User: The target is a DUF1311 domain-containing protein from Pseudomonadota.

Target sequence: MKRFIPVLFCLLAVPAQALDCRQASSTPDIEQCARMTQEKTEQQLNTVYRRVLKQVEAVSANPETEEQGALKKNFIEAQRLWVKFREADCRNVYSYWSGGTIRGTMYLGCMQSRAEQRIKELQQFVENQ

Starting binder: MLSMYEVFKGFTLPVLEQLLKKVENGTLQGEAGDILTPRQRRMDKKAKPAIKRVIKEKREAMQ

Folding the sequences together gives this model.
Amino acid sequence: MKRFIPVLFCLLAVPAQALDCRQASSTPDIEQCARMTQEKTEQQLNTVYRRVLKQVEAVSANPETEEQGALKKNFIEAQRLWVKFREADCRNVYSYWSGGTIRGTMYLGCMQSRAEQRIKELQQFVENQ
Amino acid sequence: MLSMYEVFKGFTLPVLEQLLKKVENGTLQGEAGDILTPRQRRMDKKAKPAIKRVIKEKREAMQ
């Protein structure tokens, strides 16, 4: 006499709670807020890099010296090497702190701080030319 | 390798304030009520002076 009634789906009715980074208090929420900040900073880094690359490309397209002809290639390679350096350097921070629970937070801070520093370096490159 | 001070500059003030609270309470890895080992607590607490320094500087920059 028992009728099987499968509840078709409960996935459609669960409202997502908005993360408020001004009041985030759990470790997962704090780290998610840090990742959201990093995503915005990474977008800014890419925007600044492309702006500088455009100016570097213009120099290499009409060089006054042979060395200016190589500027674009060298600039692209420097950024590729910087990306690899940041990853390796921030892994060192993570490994150094592996005895504590803060190690993941330290990695996120390292990645963010390196990105902010690189943005400033790239902006100064064109502003000081 | 970045110093602890430079690492913590990568966080916003609200995040830093919560990090300091969790380091002080020994609750960083989990929710409130999680018990860290004494070794984990000692390691995490080494970050406290740098977190405090960055909080002070970010508050002053908001003046």
């Amino acid at each position: 006499m028992k009728r099987f009634i499968p509840v078709l789906f409960c996935l459609l009715a669960v409202p997502a709670q908005a993360l408020d980074c001004r009041q985030a208090s759990s470790t997962p929420d704090i780290e998610q807020c840090a990742r959201m900040t990093q995503e915005k900073t990474e977008q800014q880094l890419n925007t600044v890099y492309r702006r500088v690359l455009k100016q570097v490309e213009a120099v290499s397209a009409n060089p006054e010296t042979e060395e200016q002809g190589a500027l674009k290639k060298n600039f692209i390679e420097a950024q590729r090497l910087w990306v690899k350096f940041r990853e390796a350097d921030c892994r060192n921070v993570y490994s150094y702190w592996s005895g504590g629970t803060i190690r993941g937070t330290m990695y996120l801070g390292c990645m963010q701080s390196r990105a902010e520093q690189r943005i400033k370096e790239l902006q100064q490159f064109v502003e000081n030319q | 390798m970045l110093s602890m001070y430079e690492v913590f500059k990568g966080f916003t003030l609200p995040v830093l304030e919560q990090l300091l609270k969790k380091v002080e309470n020994g609750t960083l890895q989990g929710e409130a009520g999680d018990i860290l080992t004494p070794r984990q607590r000692r390691m995490d607490k080494k970050a406290k002076p740098a977190i405090k320094r960055v909080i002070k500087e970010k508050r002053e920059a908001m003046q």

Expert: All structures and binding effects described here are computed predictions, not measurements.

User: What does the binder mutation V15I do? V15, in helix 2, rests against target I30.

Expert: Affinity is expected to stay about the same. Isoleucine meets the same I30, so its extra carbon seems to add little. The starting design remains the parent.

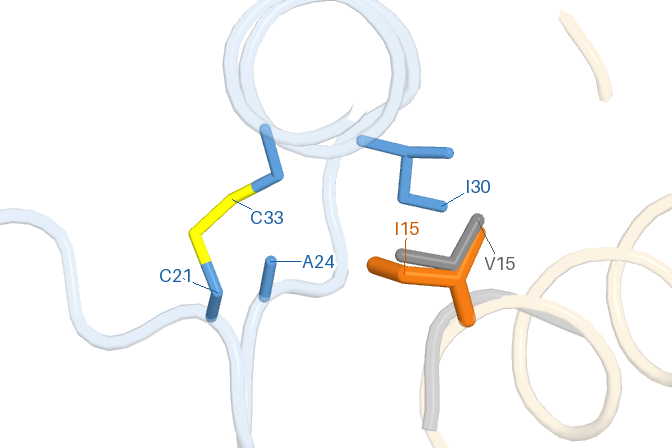
V15I near target I30 and C33, with the old side chain gray, the new one orange and target residues blue. These views use one predicted model apiece and draw its polar contacts as dashes; a bond that most other predictions lack is treated as absent in the text.

User: What about L28F, at a loop leucine that touches target I102?

Expert: This mutation is expected to enhance affinity, and the variant becomes the parent. F28 keeps I102, adds target T27 and T101, and forms a backbone hydrogen bond to T101. The larger ring probably covers this patch more fully.

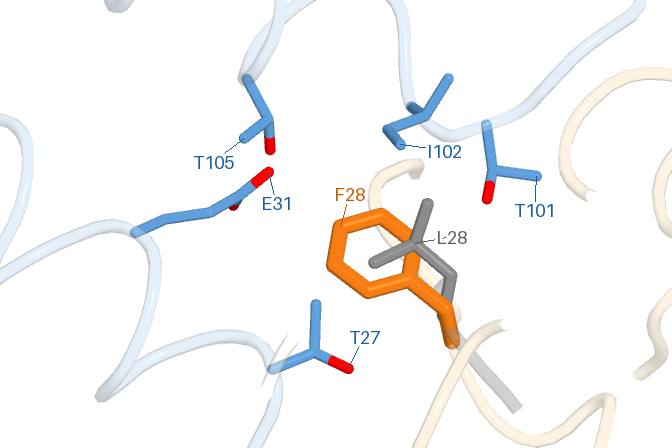
L28F with target T27, T101 and I102.

User: How do M4H and V7A fare together? In helix 1, M4 touches target W97, and V7 sits among target V93, M106, G109 and C110.

Expert: The pair is expected to reduce affinity and is dropped. H4 reaches target Y96 as well as W97, but A7 retains only C110. Lost hydrophobic packing at position 7 is a plausible cause, though neither mutation is tested alone.

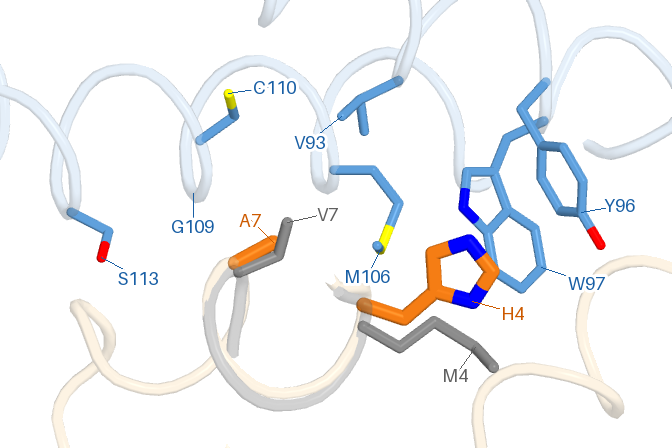
V7A and M4H with target V93, Y96, W97, M106 and C110.

User: Q18, in helix 2, lies against target A24, S25 and I30. What happens with Q18R?

Expert: Reduced affinity is expected, so the parent stays. Arginine hydrogen-bonds to the backbone of target R22 and A24, while binder P14, K22 and E31 each lose a contact. In this parent, those losses may outweigh the new bonds.

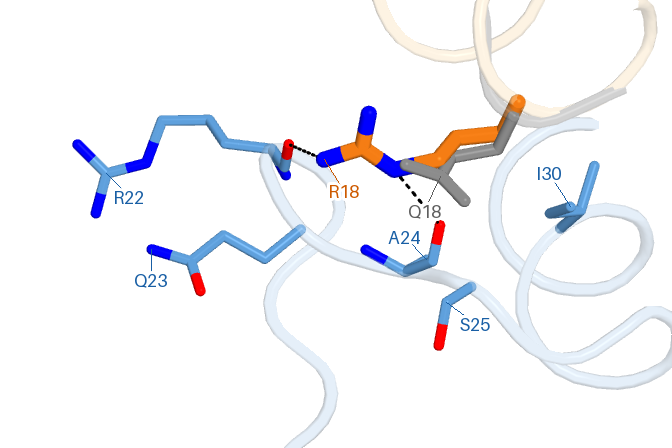
Q18R with target R22, A24, S25 and I30.

User: And L2K with F11L? Both are loop positions: L2 contacts target C110 and R114, and F11 contacts target A34, T105 and G109.

Expert: This variant is expected to reduce affinity and is set aside. K2 gives up leucine's packing and puts a positive charge near target R114, while L11 no longer reaches A34. Either repulsion or the smaller side chain could be responsible.

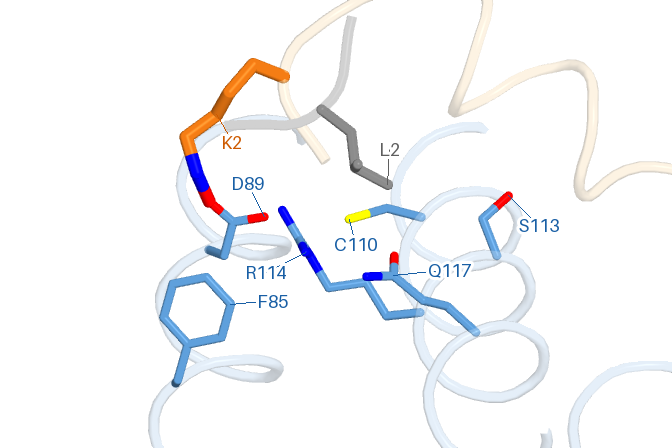
L2K with target D89, C110 and R114.

User: G10, in helix 1, makes a backbone hydrogen bond to target S113. What does G10S do?

Expert: The expected effect is reduced affinity, so glycine stays. Serine bonds to the backbone of target G109 and touches Q112 and S113, but binder V7 loses target V93, and F11 loses A34. Even a small side chain may nudge this closely fitted helix out of place.

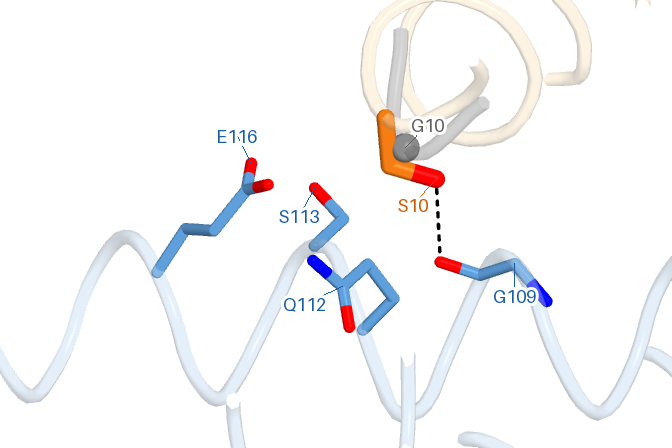
G10S with target G109, Q112 and S113.

User: What about Q29R? The backbone of loop residue Q29 hydrogen-bonds to target T27.

Expert: It is expected to reduce affinity and is not kept. Arginine only grazes target T27 and T101, and binder G30 and E31 lose their contacts with T101. The long, charged side chain apparently unsettles the loop without finding a partner.

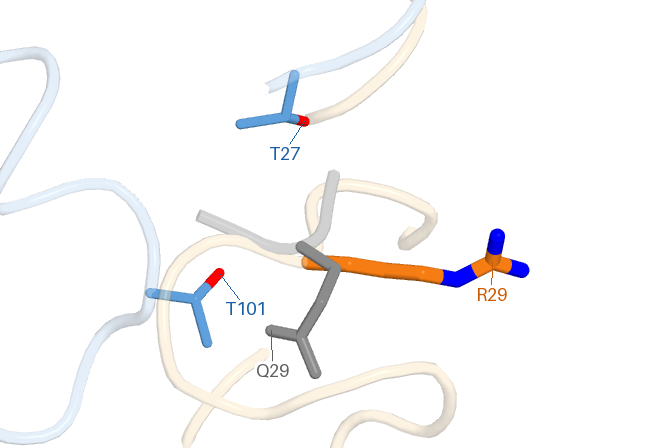
Q29R with target T27 and T101.

User: D44, in helix 3, touches target G100 and hydrogen-bonds to T101 and the I102 backbone. How does D44N compare?

Expert: No real change in affinity is expected, and the parent stands. Asparagine preserves those hydrogen bonds, suggesting that they do not need a negative charge.

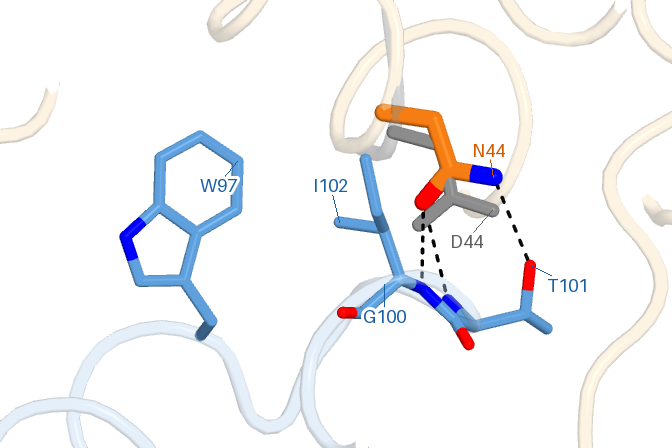
D44N with target G100, T101 and I102.

User: What follows from M1V plus V15P? M1 lies against target N92, V93 and Y96, with a backbone hydrogen bond to D89, while V15 now only brushes target I30 and C33.

Expert: Together they are expected to reduce affinity sharply, and both are discarded. V1 hardly reaches the target, and P15 touches C33. Valine may be too short to replace methionine, and proline, lacking a backbone NH, may distort helix 2. Their shares cannot be separated.

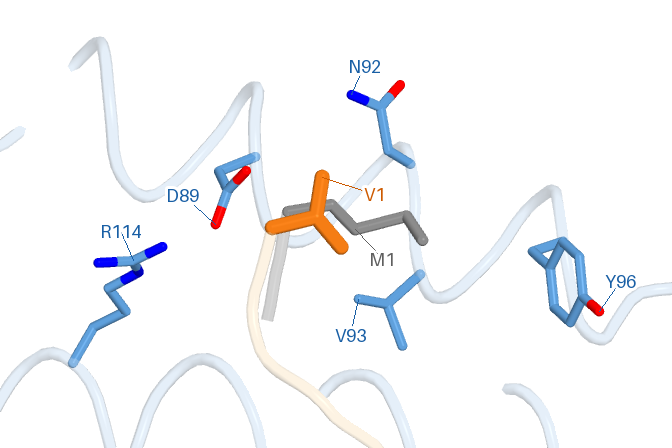
M1V with target D89, N92, V93 and Y96.

User: What does Q29F do in place of the glutamine whose backbone bonds to target T27?

Expert: Enhanced affinity is expected, making this variant the parent. F29 lies against target W97, G99 and G100 and forms a backbone-to-backbone hydrogen bond with T101. Binder F28 now reaches W97 too. A flat ring likely suits the exposed glycine backbone and neighboring tryptophan better than glutamine or arginine does.

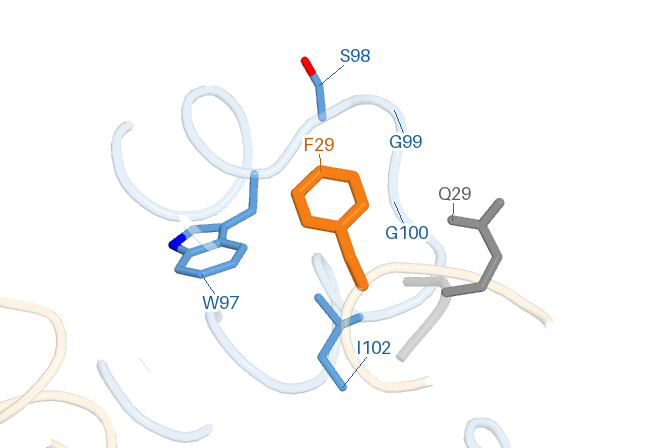
Q29F with target W97, G99 and G100, the old binder laid onto the new pose.

User: And F11T, replacing the ring that contacts target A34, T105 and G109?

Expert: This mutation is expected to reduce affinity greatly, so F11 stays. Threonine makes only a glancing contact with G109. The small target residues here probably leave a hollow that takes a large hydrophobic side chain to fill.

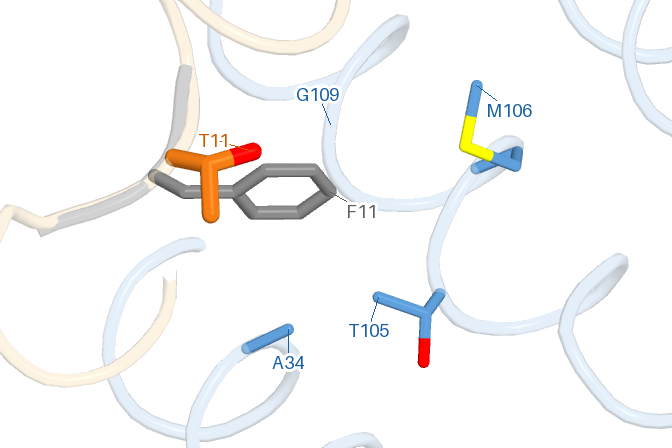
F11T with target A34, T105 and G109.

User: How about Q18R combined with P49K? Q18 touches target A24, S25 and I30, while P49, in helix 3, has no lasting target contact.

Expert: The combination is expected to enhance affinity, and both mutations enter the parent. R18 contacts target R22, Q23, A24 and I30, hydrogen-bonding to the backbone of Q23 and A24. K49 has no stable contact, though replacing proline might steady its helix. Q18R alone was unfavorable in an earlier parent, so the gain could reflect P49K, the presence of F29, or their interplay with arginine.

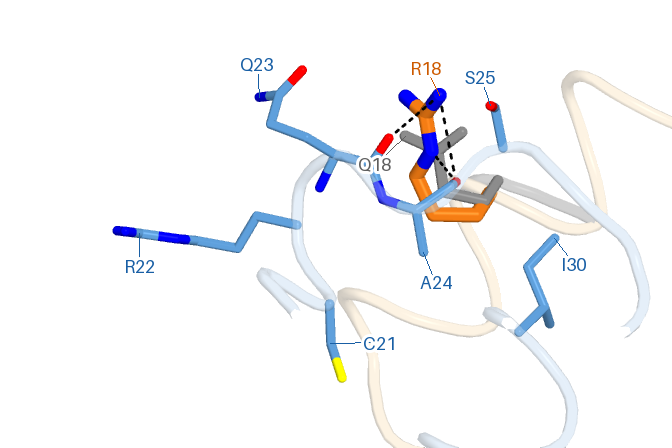
Q18R with target R22, Q23, A24 and I30.

User: P14, in helix 2, rests on target R22. What does P14A change?

Expert: Affinity is expected to be essentially unchanged, and the parent is retained. Alanine also touches R22, so this contact seems not to require the proline ring.

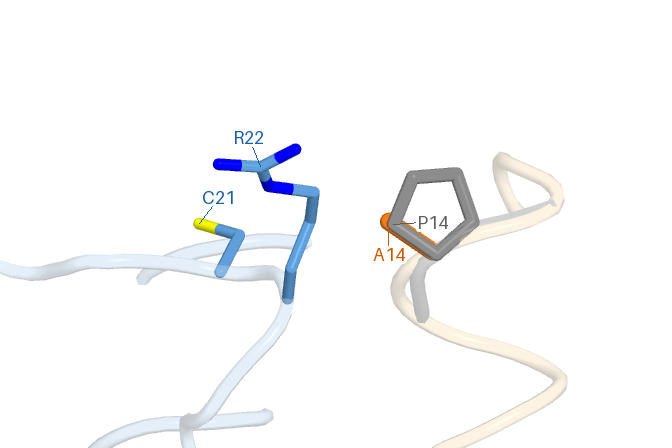
P14A with target C21 and R22.

User: What about F11N with F28M? F11 sits against target A34, T105 and G109, and F28 against target W97 and I102.

Expert: A large reduction in affinity is expected, and neither is carried forward. N11 scarcely touches its three neighbors, whereas M28 keeps both partners. The resemblance to F11T points toward position 11, but a cost from methionine cannot be excluded.

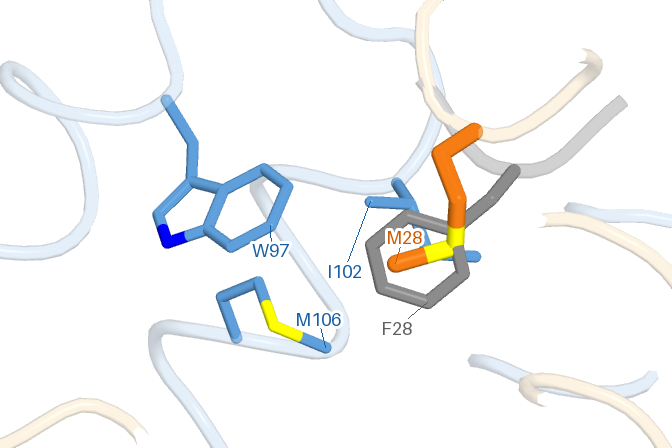
F28M with target W97 and I102.

User: M43, in helix 3, lies against target Y96 and W97. How does M43L fare?

Expert: The swap is expected to reduce affinity, so methionine remains. Leucine touches the same two rings, but binder F29 loses target G99 and G100. The branched side chain may shift the adjacent binder loop.

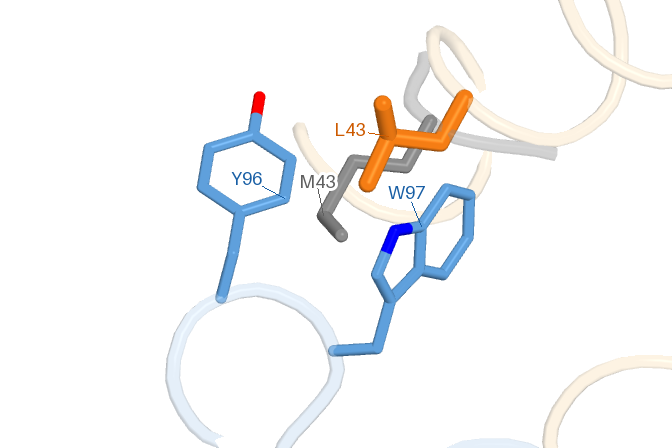
M43L with target Y96 and W97.

User: And R18E with A47S? R18 contacts target R22, Q23, A24 and I30, with hydrogen bonds to the Q23 and A24 backbone. A47, in helix 3, just grazes target W97.

Expert: These mutations are expected to reduce affinity substantially and are not adopted. E18 touches target A24, S25 and I30, but its carboxylate cannot donate hydrogen bonds to backbone carbonyls as arginine can. S47 stays at the fringe of W97. The lost bonds are a plausible cause, although A47S may contribute.

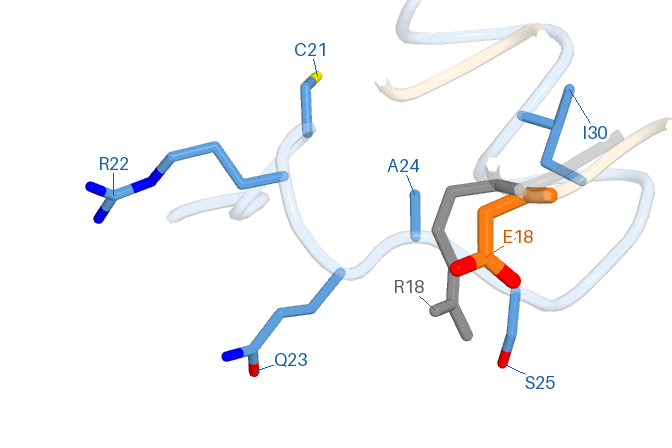
R18E with target R22, Q23, A24 and I30.

User: Which design is best overall?

Expert: The parent carrying L28F, Q29F, Q18R and P49K. It is expected to bind far more strongly than the starting design, and its interface is predicted with confidence.

Final binder: MLSMYEVFKGFTLPVLERLLKKVENGTFFGEAGDILTPRQRRMDKKAKKAIKRVIKEKREAMQ

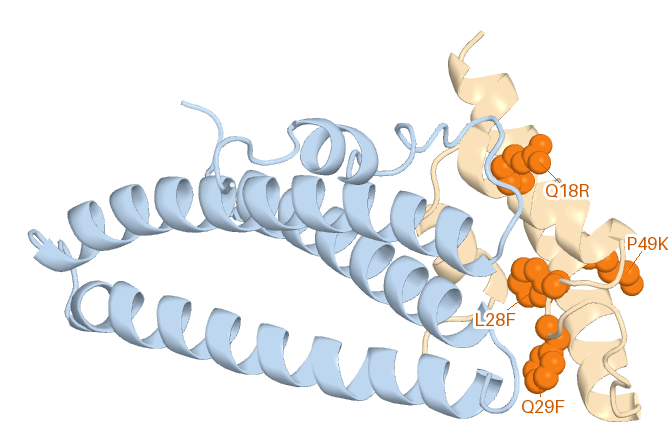
The whole final complex, with the target pale blue, the binder pale orange and side chains that differ from the start as orange spheres.

User: What does this target want from a binder?

Expert: The predictions favor hydrophobic packing in two areas. Along the target's helices, binder F11 supplies a large ring against A34, T105 and G109, while glycine at position 10 allows a close approach to S113. Binder M1, L2 and V7 extend this nonpolar surface, though they were changed only in paired mutations. Around target W97 and the G99 to I102 stretch, the predictions favor aromatic rings at binder positions 28 and 29, with methionine rather than leucine at 43.

At the target's R22 to A24 loop, binder R18 provides hydrogen bonds to the backbone, but it is favored only in the design that also carries F29 and K49. Conservative changes at binder positions 14, 15 and 44 make little predicted difference.

The predictions argue against small polar residues at binder position 11, serine at 10 and arginine at 29. Less certainly, because the evidence comes from pairs, they also disfavor shorter side chains at 1 and 7, a positive charge at 2 beside target R114, proline at 15 and glutamate at 18.